Side-chain substitutions in a minibinder against an Escherichia coli fimbrial protein

The target was a fimbrial protein from Escherichia coli.

Target sequence: MIPVGGTEKEINLQFDCENITNGIQVSLRIEGNTSQADERAIDMGNPDIGVLVMDPNGNVLKPNDTNSSVNLNLGPIDSQQHRDATIKLKAAPISTTGNAPAAGQYSGVATIFLDMD

Starting binder sequence: PRIRLGFRFTPSSFSEEDEEDELELEVVEVEAEDEDAEVEVERAPDVTTIRFTSPDGAYVMRITIN

Folding the sequences together gives this model.
């Protein structure tokens, strides 16, 4: 039960800002409890399963690491005085230990921390 | 200003007799750190829309998560 491509969940964040004359920078990072076996993976309440969250380039966003972030500026102001951008993240379940996890219910929680300046 | 988005990952199935392993994502919390900012949240099964008004009212940011 080790995930491969096609089992990932895409998380699309679309930003649309109006009434702004200056650019806005967006910084996105992840916080949350991580797997004891793999600090890059969000804890799922199961020692063998975690979730990796990846940036648009496929790099893993390490939770609780202020240097592991997606940074972008909103696009140029358009004729309607809006600026926009999209961040596409991917979340994938992984086996953190290489073991198959037991059947059962599990879940994990994390926080997306957005800083908009 | 900063916004915190709480989200939960839940597998849709884990057994070979059920659907393939897929994650479901739910936005469970939206909070702006500045008390003078305004946040409105509209939730739908597959889409969460957040309307953030900056503390001074200078801009409105709409964030759509799907």
């Amino acid at each position: 039960m080790i995930p491969v491509g096609g089992t990932e969940k895409e998380i699309n964040l679309q930003f649309d800002c109006e009434n702004i004359t200056n650019g806005i920078q967006v910084s996105l990072r992840i916080e949350g409890n991580t797997s004891q076996a793999d600090e890059r993976a969000i804890d799922m309440g199961n020692p063998d399963i975690g979730v990796l969250v990846m940036d648009p380039n496929g790099n893993v966003l390490k939770p609780n690491d202020t240097n592991s972030s997606v940074n972008l500026n909103l696009g140029p102001i358009d004729s309607q005085q809006h600026r926009d951008a999209t961040i596409k993240l991917k979340a994938a379940p992984i086996s953190t230990t290489g073991n198959a996890p037991a059947a059962g219910q599990y879940s994990g929680v994390a926080t997306i921390f957005l800083d908009m300046d | 200003p900063r916004i915190r988005l709480g989200f939960r990952f839940t597998p849709s199935s884990f057994s070979e007799e059920d659907e393939e392993d897929e994650l479901e994502l739910e936005v469970v919390e939206v909070e702006a750190e500045d008390e003078d900012a305004e946040v409105e949240v509209e939730r739908a099964p597959d889409v969460t829309t957040i309307r953030f008004t900056s503390p001074d009212g200078a801009y409105v940011m709409r964030i759509t998560i799907n």

All structures were computed, and every statement about binding rests on a prediction for the interface, not a measurement.

The first mutant was Arg4Trp + Glu33Leu + Ile65Gln. Binder Arg4 had formed a salt bridge with target Glu31, while Glu33 and Ile65 had touched target Phe113 and Leu13, respectively. Predicted affinity was much lower than at the start, and no reliable pose emerged. Losing the charge pair or making a hydrophobic contact polar may have contributed.

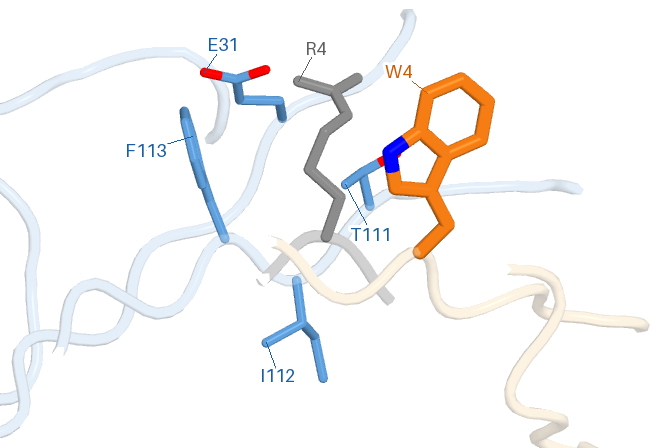
Arg4Trp overlaid on the earlier pose near target Glu31 and Phe113, with the old side chain gray, the new one orange and target residues blue. In every panel, a dashed line is a polar contact in that particular model; only those that persist from model to model count as bonds in the text.

Phe7Ser + Phe14Thr removed rings that had rested against target Ile112 and Tyr106. This mutant also had far lower predicted affinity. It could not be placed with confidence, perhaps because small polar residues left those surfaces uncovered.

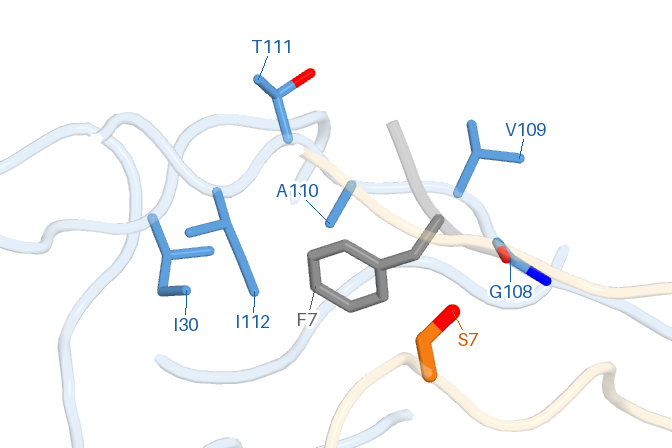
Phe7Ser overlaid on the earlier pose near target Ala110 and Ile112.

In Ile3Val + Asn66Leu, the original residues had made backbone hydrogen bonds with target Leu114 and Asn12. Predicted affinity was much lower. The binder's first strand slid by two residues, pairing Val3 with target Ile112, and Leu66 made little contact. The slip broke the salt bridge from Arg2 to target Asp115, a plausible cost.

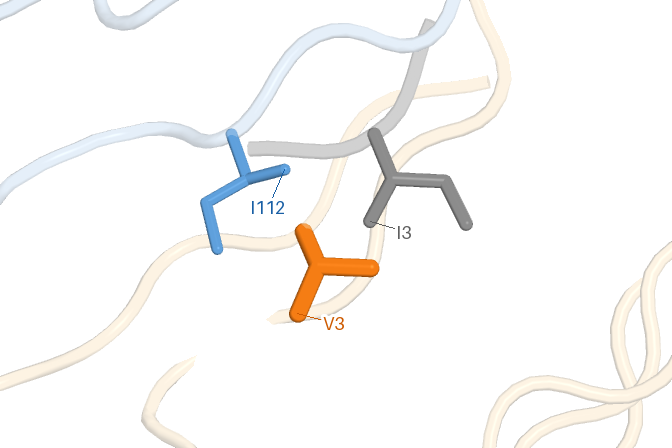
Ile3Val near target Ile112, with the old binder overlaid on the new pose.

Arg2His + Phe9Asn + Arg62Pro altered the partner of target Asp115, a ring seated among target Ile11, Met44, Val51 and Ala91, and a fifth-strand residue paired with target Asp16. The result was far lower predicted affinity, without a dependable pose. Asparagine probably suited the hydrophobic pocket poorly, and proline lacks the amide hydrogen used in strand pairing.

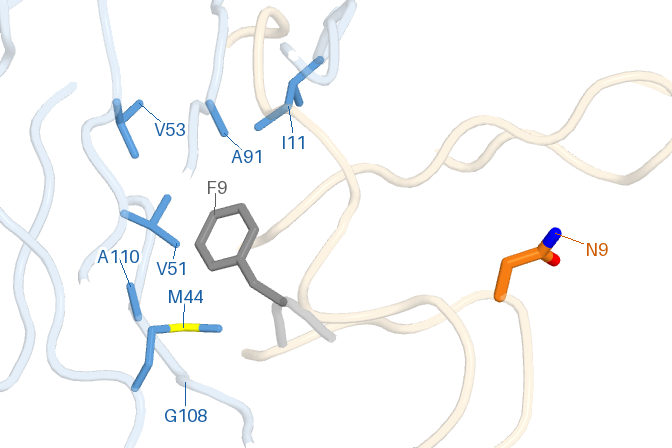
Phe9Asn overlaid on the earlier pose among target Ile11, Met44, Val51 and Ala91.

Phe7Met + Glu33Asp replaced the residues lying against target Ile112 and Phe113. Predicted affinity was essentially unchanged, and the starting design remained the running best. Met7 preserved the ring's contacts while Asp33 only grazed its partner, suggesting that position 7 need not be aromatic.

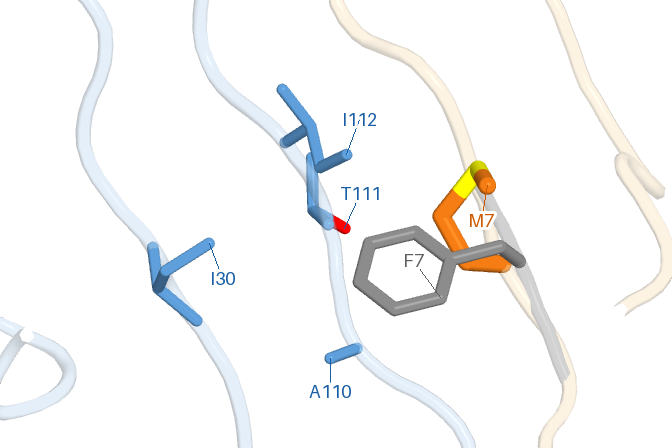
Phe7Met beside target Ala110 and Ile112.

Arg2Asn + Ile65Met changed the arginine paired with target Asp115 and the isoleucine touching target Leu13. Predicted affinity came out much lower. The salt bridge vanished, the first strand slipped, and Met65 met target Ile11 instead. Either original side chain may have helped align the strands.

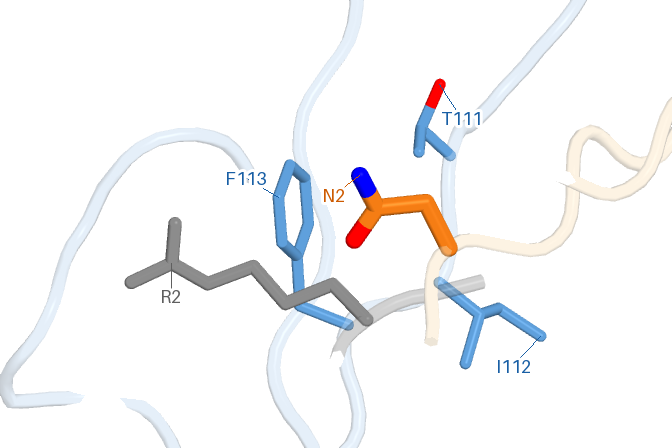
Arg2Asn near target Phe113, with the old binder overlaid on the new pose.

Phe7Leu + Arg8Leu + Pro11Phe changed three first-strand residues. Phe7 had contacted target Ile112, Arg8 target Ser107 and Val109, and Pro11 target Met44 and Tyr106. Predicted affinity was higher, and this mutant became the running best. Leu7 kept the old contacts, whereas Leu8 made few. Phe11 reached target Val4, Ile49 and Pro93 and formed a backbone hydrogen bond with target Tyr106, while Ser13 paired with target Gly104. Replacing proline probably extended the strand pairing, although its contribution was not isolated.

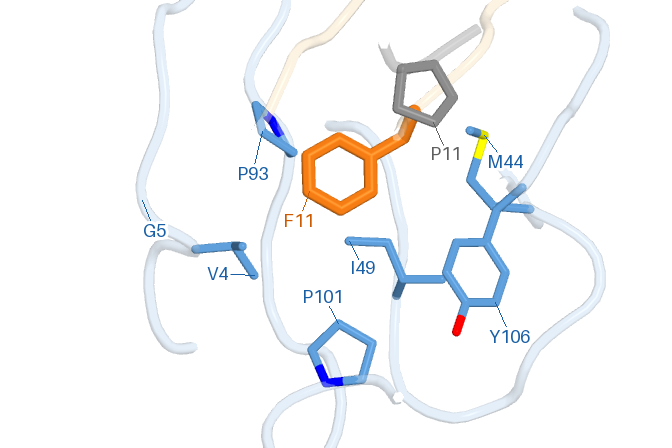
Pro11Phe among target Val4, Ile49, Pro93 and Tyr106.

Leu7Phe + Phe11Pro restored the original residues at the positions touching target Ile112 and the patch around target Ile49, retaining only Leu8. Predicted affinity was far lower than for the running best. The strand slid, placing Phe7 in the pocket around target Met44, and Pro11 made no backbone bond to target Tyr106. The earlier gain thus appeared to require Leu7, Phe11 or both.

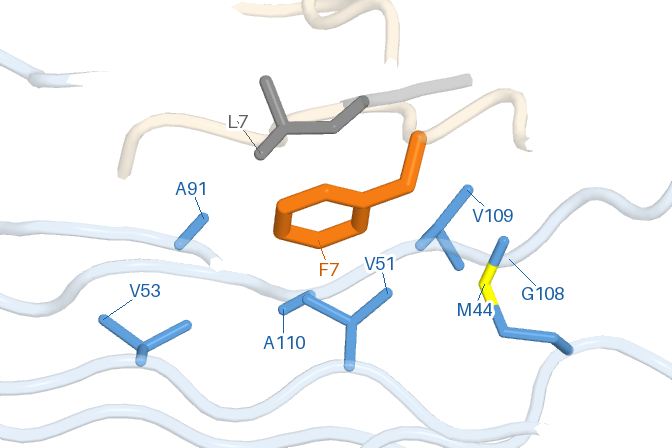
Leu7Phe near target Met44, Val51 and Ala91, with the old binder overlaid on the new pose.

Gly6His + Leu8Ile replaced residues that had only brushed the target, near its Ala110 and Val109. With higher predicted affinity, both substitutions were carried forward. His6 lay against target Thr111 and hydrogen-bonded to it, while Ile8 remained peripheral. Phe9 also gained contact with target Val53 and Ala110, and Arg4 regained its salt bridge to target Glu31. The new bonds and a greater preference for strand conformation could both have helped.

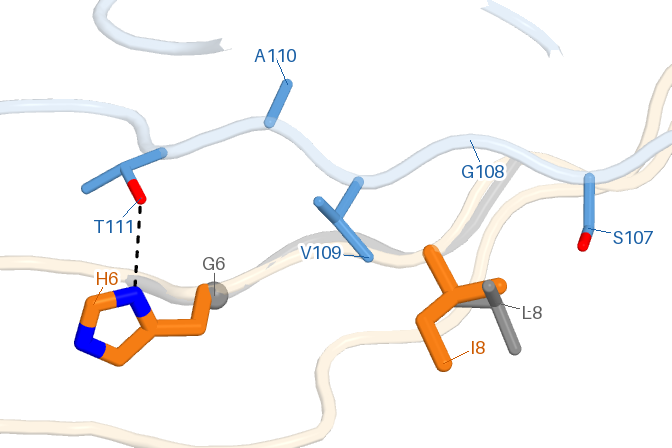
Gly6His + Leu8Ile beside target Val109 and Thr111.

Phe9Trp + Asn66Asp enlarged the ring in the pocket around target Met44 and charged the residue paired with target Asn12. Predicted affinity was lower. Trp9 stayed in the pocket but lost target Ala110, Asp66 kept its backbone bond, and the Arg4 salt bridge disappeared. The larger ring may have fitted less well, though the added charge could also have been responsible.

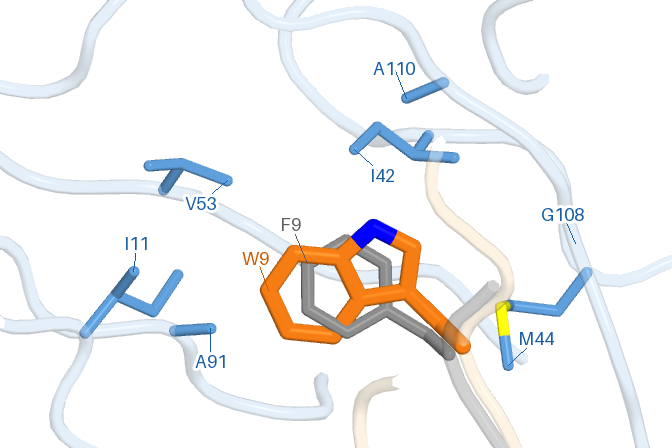
Phe9Trp among target Ile11, Met44, Val53 and Ala91.

In Ile3Leu + Arg62Thr, the isoleucine had touched target Met116, and the arginine had formed a salt bridge with target Glu18. Predicted affinity was higher, making this the running best. Both positions kept their backbone bonds, and the Leu3 side chain also reached target Leu114, although Leu5 lost side-chain contact with target Ile112. A closer fit at position 3, or threonine's preference for strands, may have outweighed the lost salt bridge.

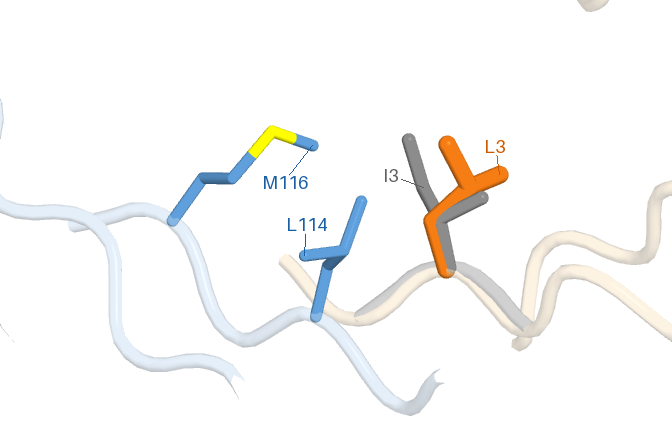
Ile3Leu beside target Leu114 and Met116.

Pro1Leu + Phe14His + Leu23Gln changed a residue paired with target Met116, one skimming target Ala103, and one resting on target Lys9, Ala91, Ala92 and Pro93. Much lower predicted affinity followed. Gln23 hydrogen-bonded to the backbone of target Ala91 but left Ala92 and Pro93, and binder Phe9 lost target Val51 and Val53. A polar group at the pocket's rim may have cost more than Leu1 gained by touching target Met116.

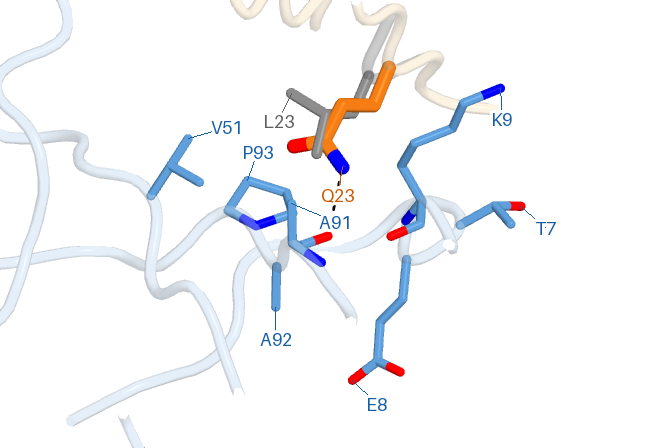
Leu23Gln near target Lys9, Ala91 and Pro93.

Pro1Val + Met61Arg + Ile63Val replaced a methionine nestled among target Phe15, Cys17, Ile24, Leu74 and Met116, along with the partners of target Met116 and Phe15 at positions 1 and 63. Predicted affinity was far lower. Both valines kept those partners, but Arg61 lost target Phe15, Ile24 and Leu74 and bonded to the backbone of target Glu18. This hydrophobic site probably disfavored a charge.

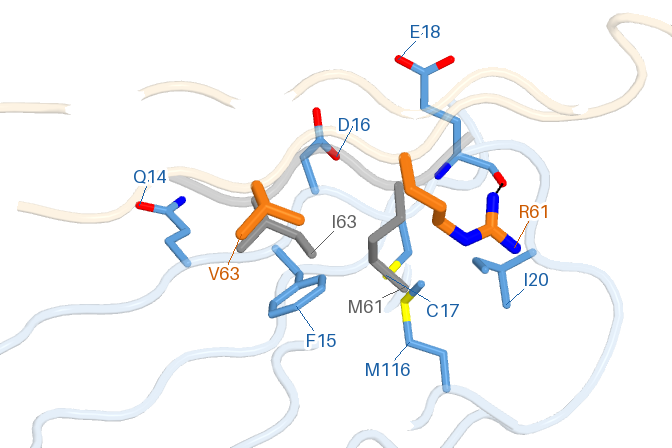
Met61Arg + Ile63Val near target Phe15, Cys17, Glu18 and Met116.

Leu5Met + Leu7Met + Ile63Gly altered side chains touching target Leu114, Ile112 and Phe15, respectively. This combination gave much lower predicted affinity. The methionines retained the leucines' contacts, whereas Gly63 scarcely reached the target. Since Met7 had been tolerated earlier, the flexible glycine, with no side chain, was the likelier cause.

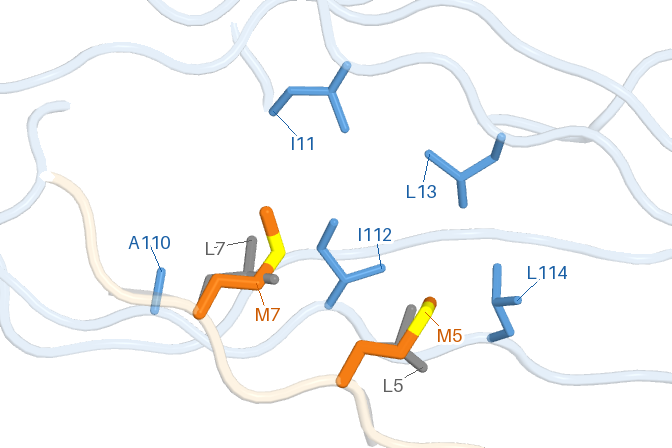
Leu5Met + Leu7Met beside target Ile112 and Leu114.

Leu3Phe + Leu5Asn + Leu7Phe replaced leucines paired through the backbone with target Leu114, Ile112 and Ala110. Predicted affinity was again far lower. Each position now paired two residues further along the target, and Arg4 approached the like charge of target Arg29 while bridging to target Asp115. Bulky rings flanking a polar residue may have fitted the original register poorly.

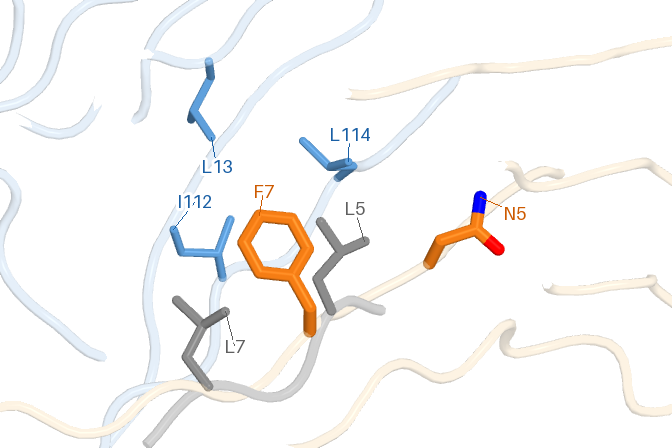
Leu5Asn + Leu7Phe near target Ile112 and Leu114, with the old binder overlaid on the new pose.

Leu7Phe + Asn66Asp changed the residues contacting target Ile112 and Asn12. Predicted affinity was lower. Both kept their contacts, and only the side-chain contact of Leu3 with target Leu114 was lost, which offered little explanation.

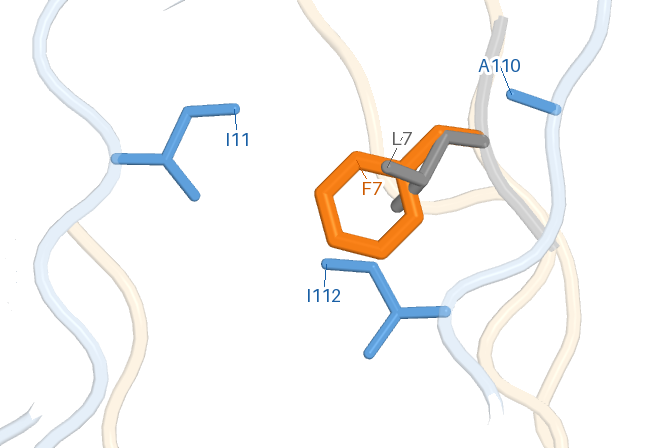
Leu7Phe beside target Ile11, Ala110 and Ile112.

Ser13Ala + Ser15Leu replaced one serine paired with target Gly104 and another just within reach of target Ala103. The mutant had lower predicted affinity. Leu15 occupied the patch around target Val4 and Ile49, and Ala13 paired with target Tyr106 as the strand shifted. The added hydrophobic residue may have competed with Phe11 for its site.

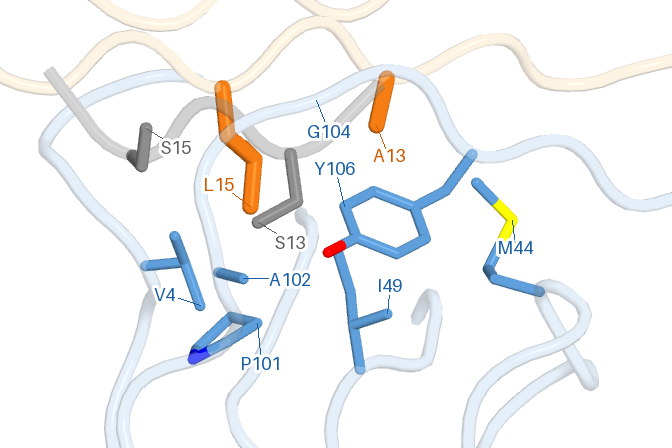
Ser13Ala + Ser15Leu near target Val4, Ile49 and Tyr106, with the old binder overlaid on the new pose.

The best design overall carried Ile3Leu + Gly6His + Phe7Leu + Arg8Ile + Pro11Phe + Arg62Thr. Its interface was confidently modelled, and its predicted affinity was much higher than that of the starting design.

Final binder sequence: PRLRLHLIFTFSSFSEEDEEDELELEVVEVEAEDEDAEVEVERAPDVTTIRFTSPDGAYVMTITIN

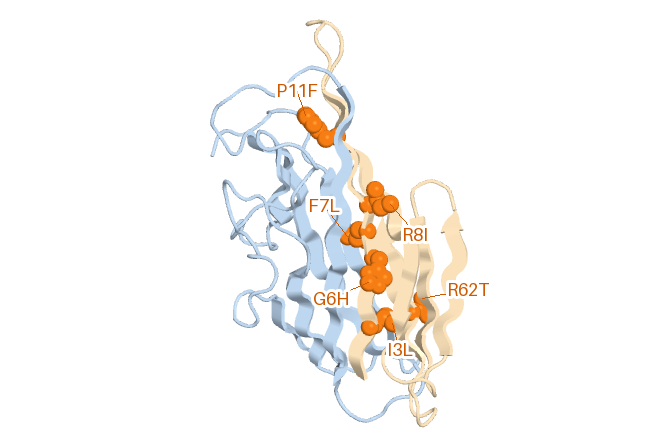
The final complex, with the target pale blue, the binder pale orange and the substituted side chains as orange spheres.

The predictions favored a binder whose first strand paired with the target from Gly104 to Met116 and whose fifth paired with it from Asn12 to Glu18. Alternating hydrophobic binder residues carried the interface: leucines at 3, 5 and 7, phenylalanines at 9 and 11, and Met61, Ile63 and Ile65, supported by Leu23 at the pocket's rim. On the first strand's other face, Arg2, Arg4 and His6 supplied polar partners for target Asp115, Glu31 and Thr111.

Although the substitutions were always combined, the predictions generally disfavored polar or charged residues at the hydrophobic positions, proline or glycine within the paired strands, larger rings at 3, 7 or 9, and aspartate at 66. Every mutant that shifted the strand register had lower predicted affinity, even when it made new contacts.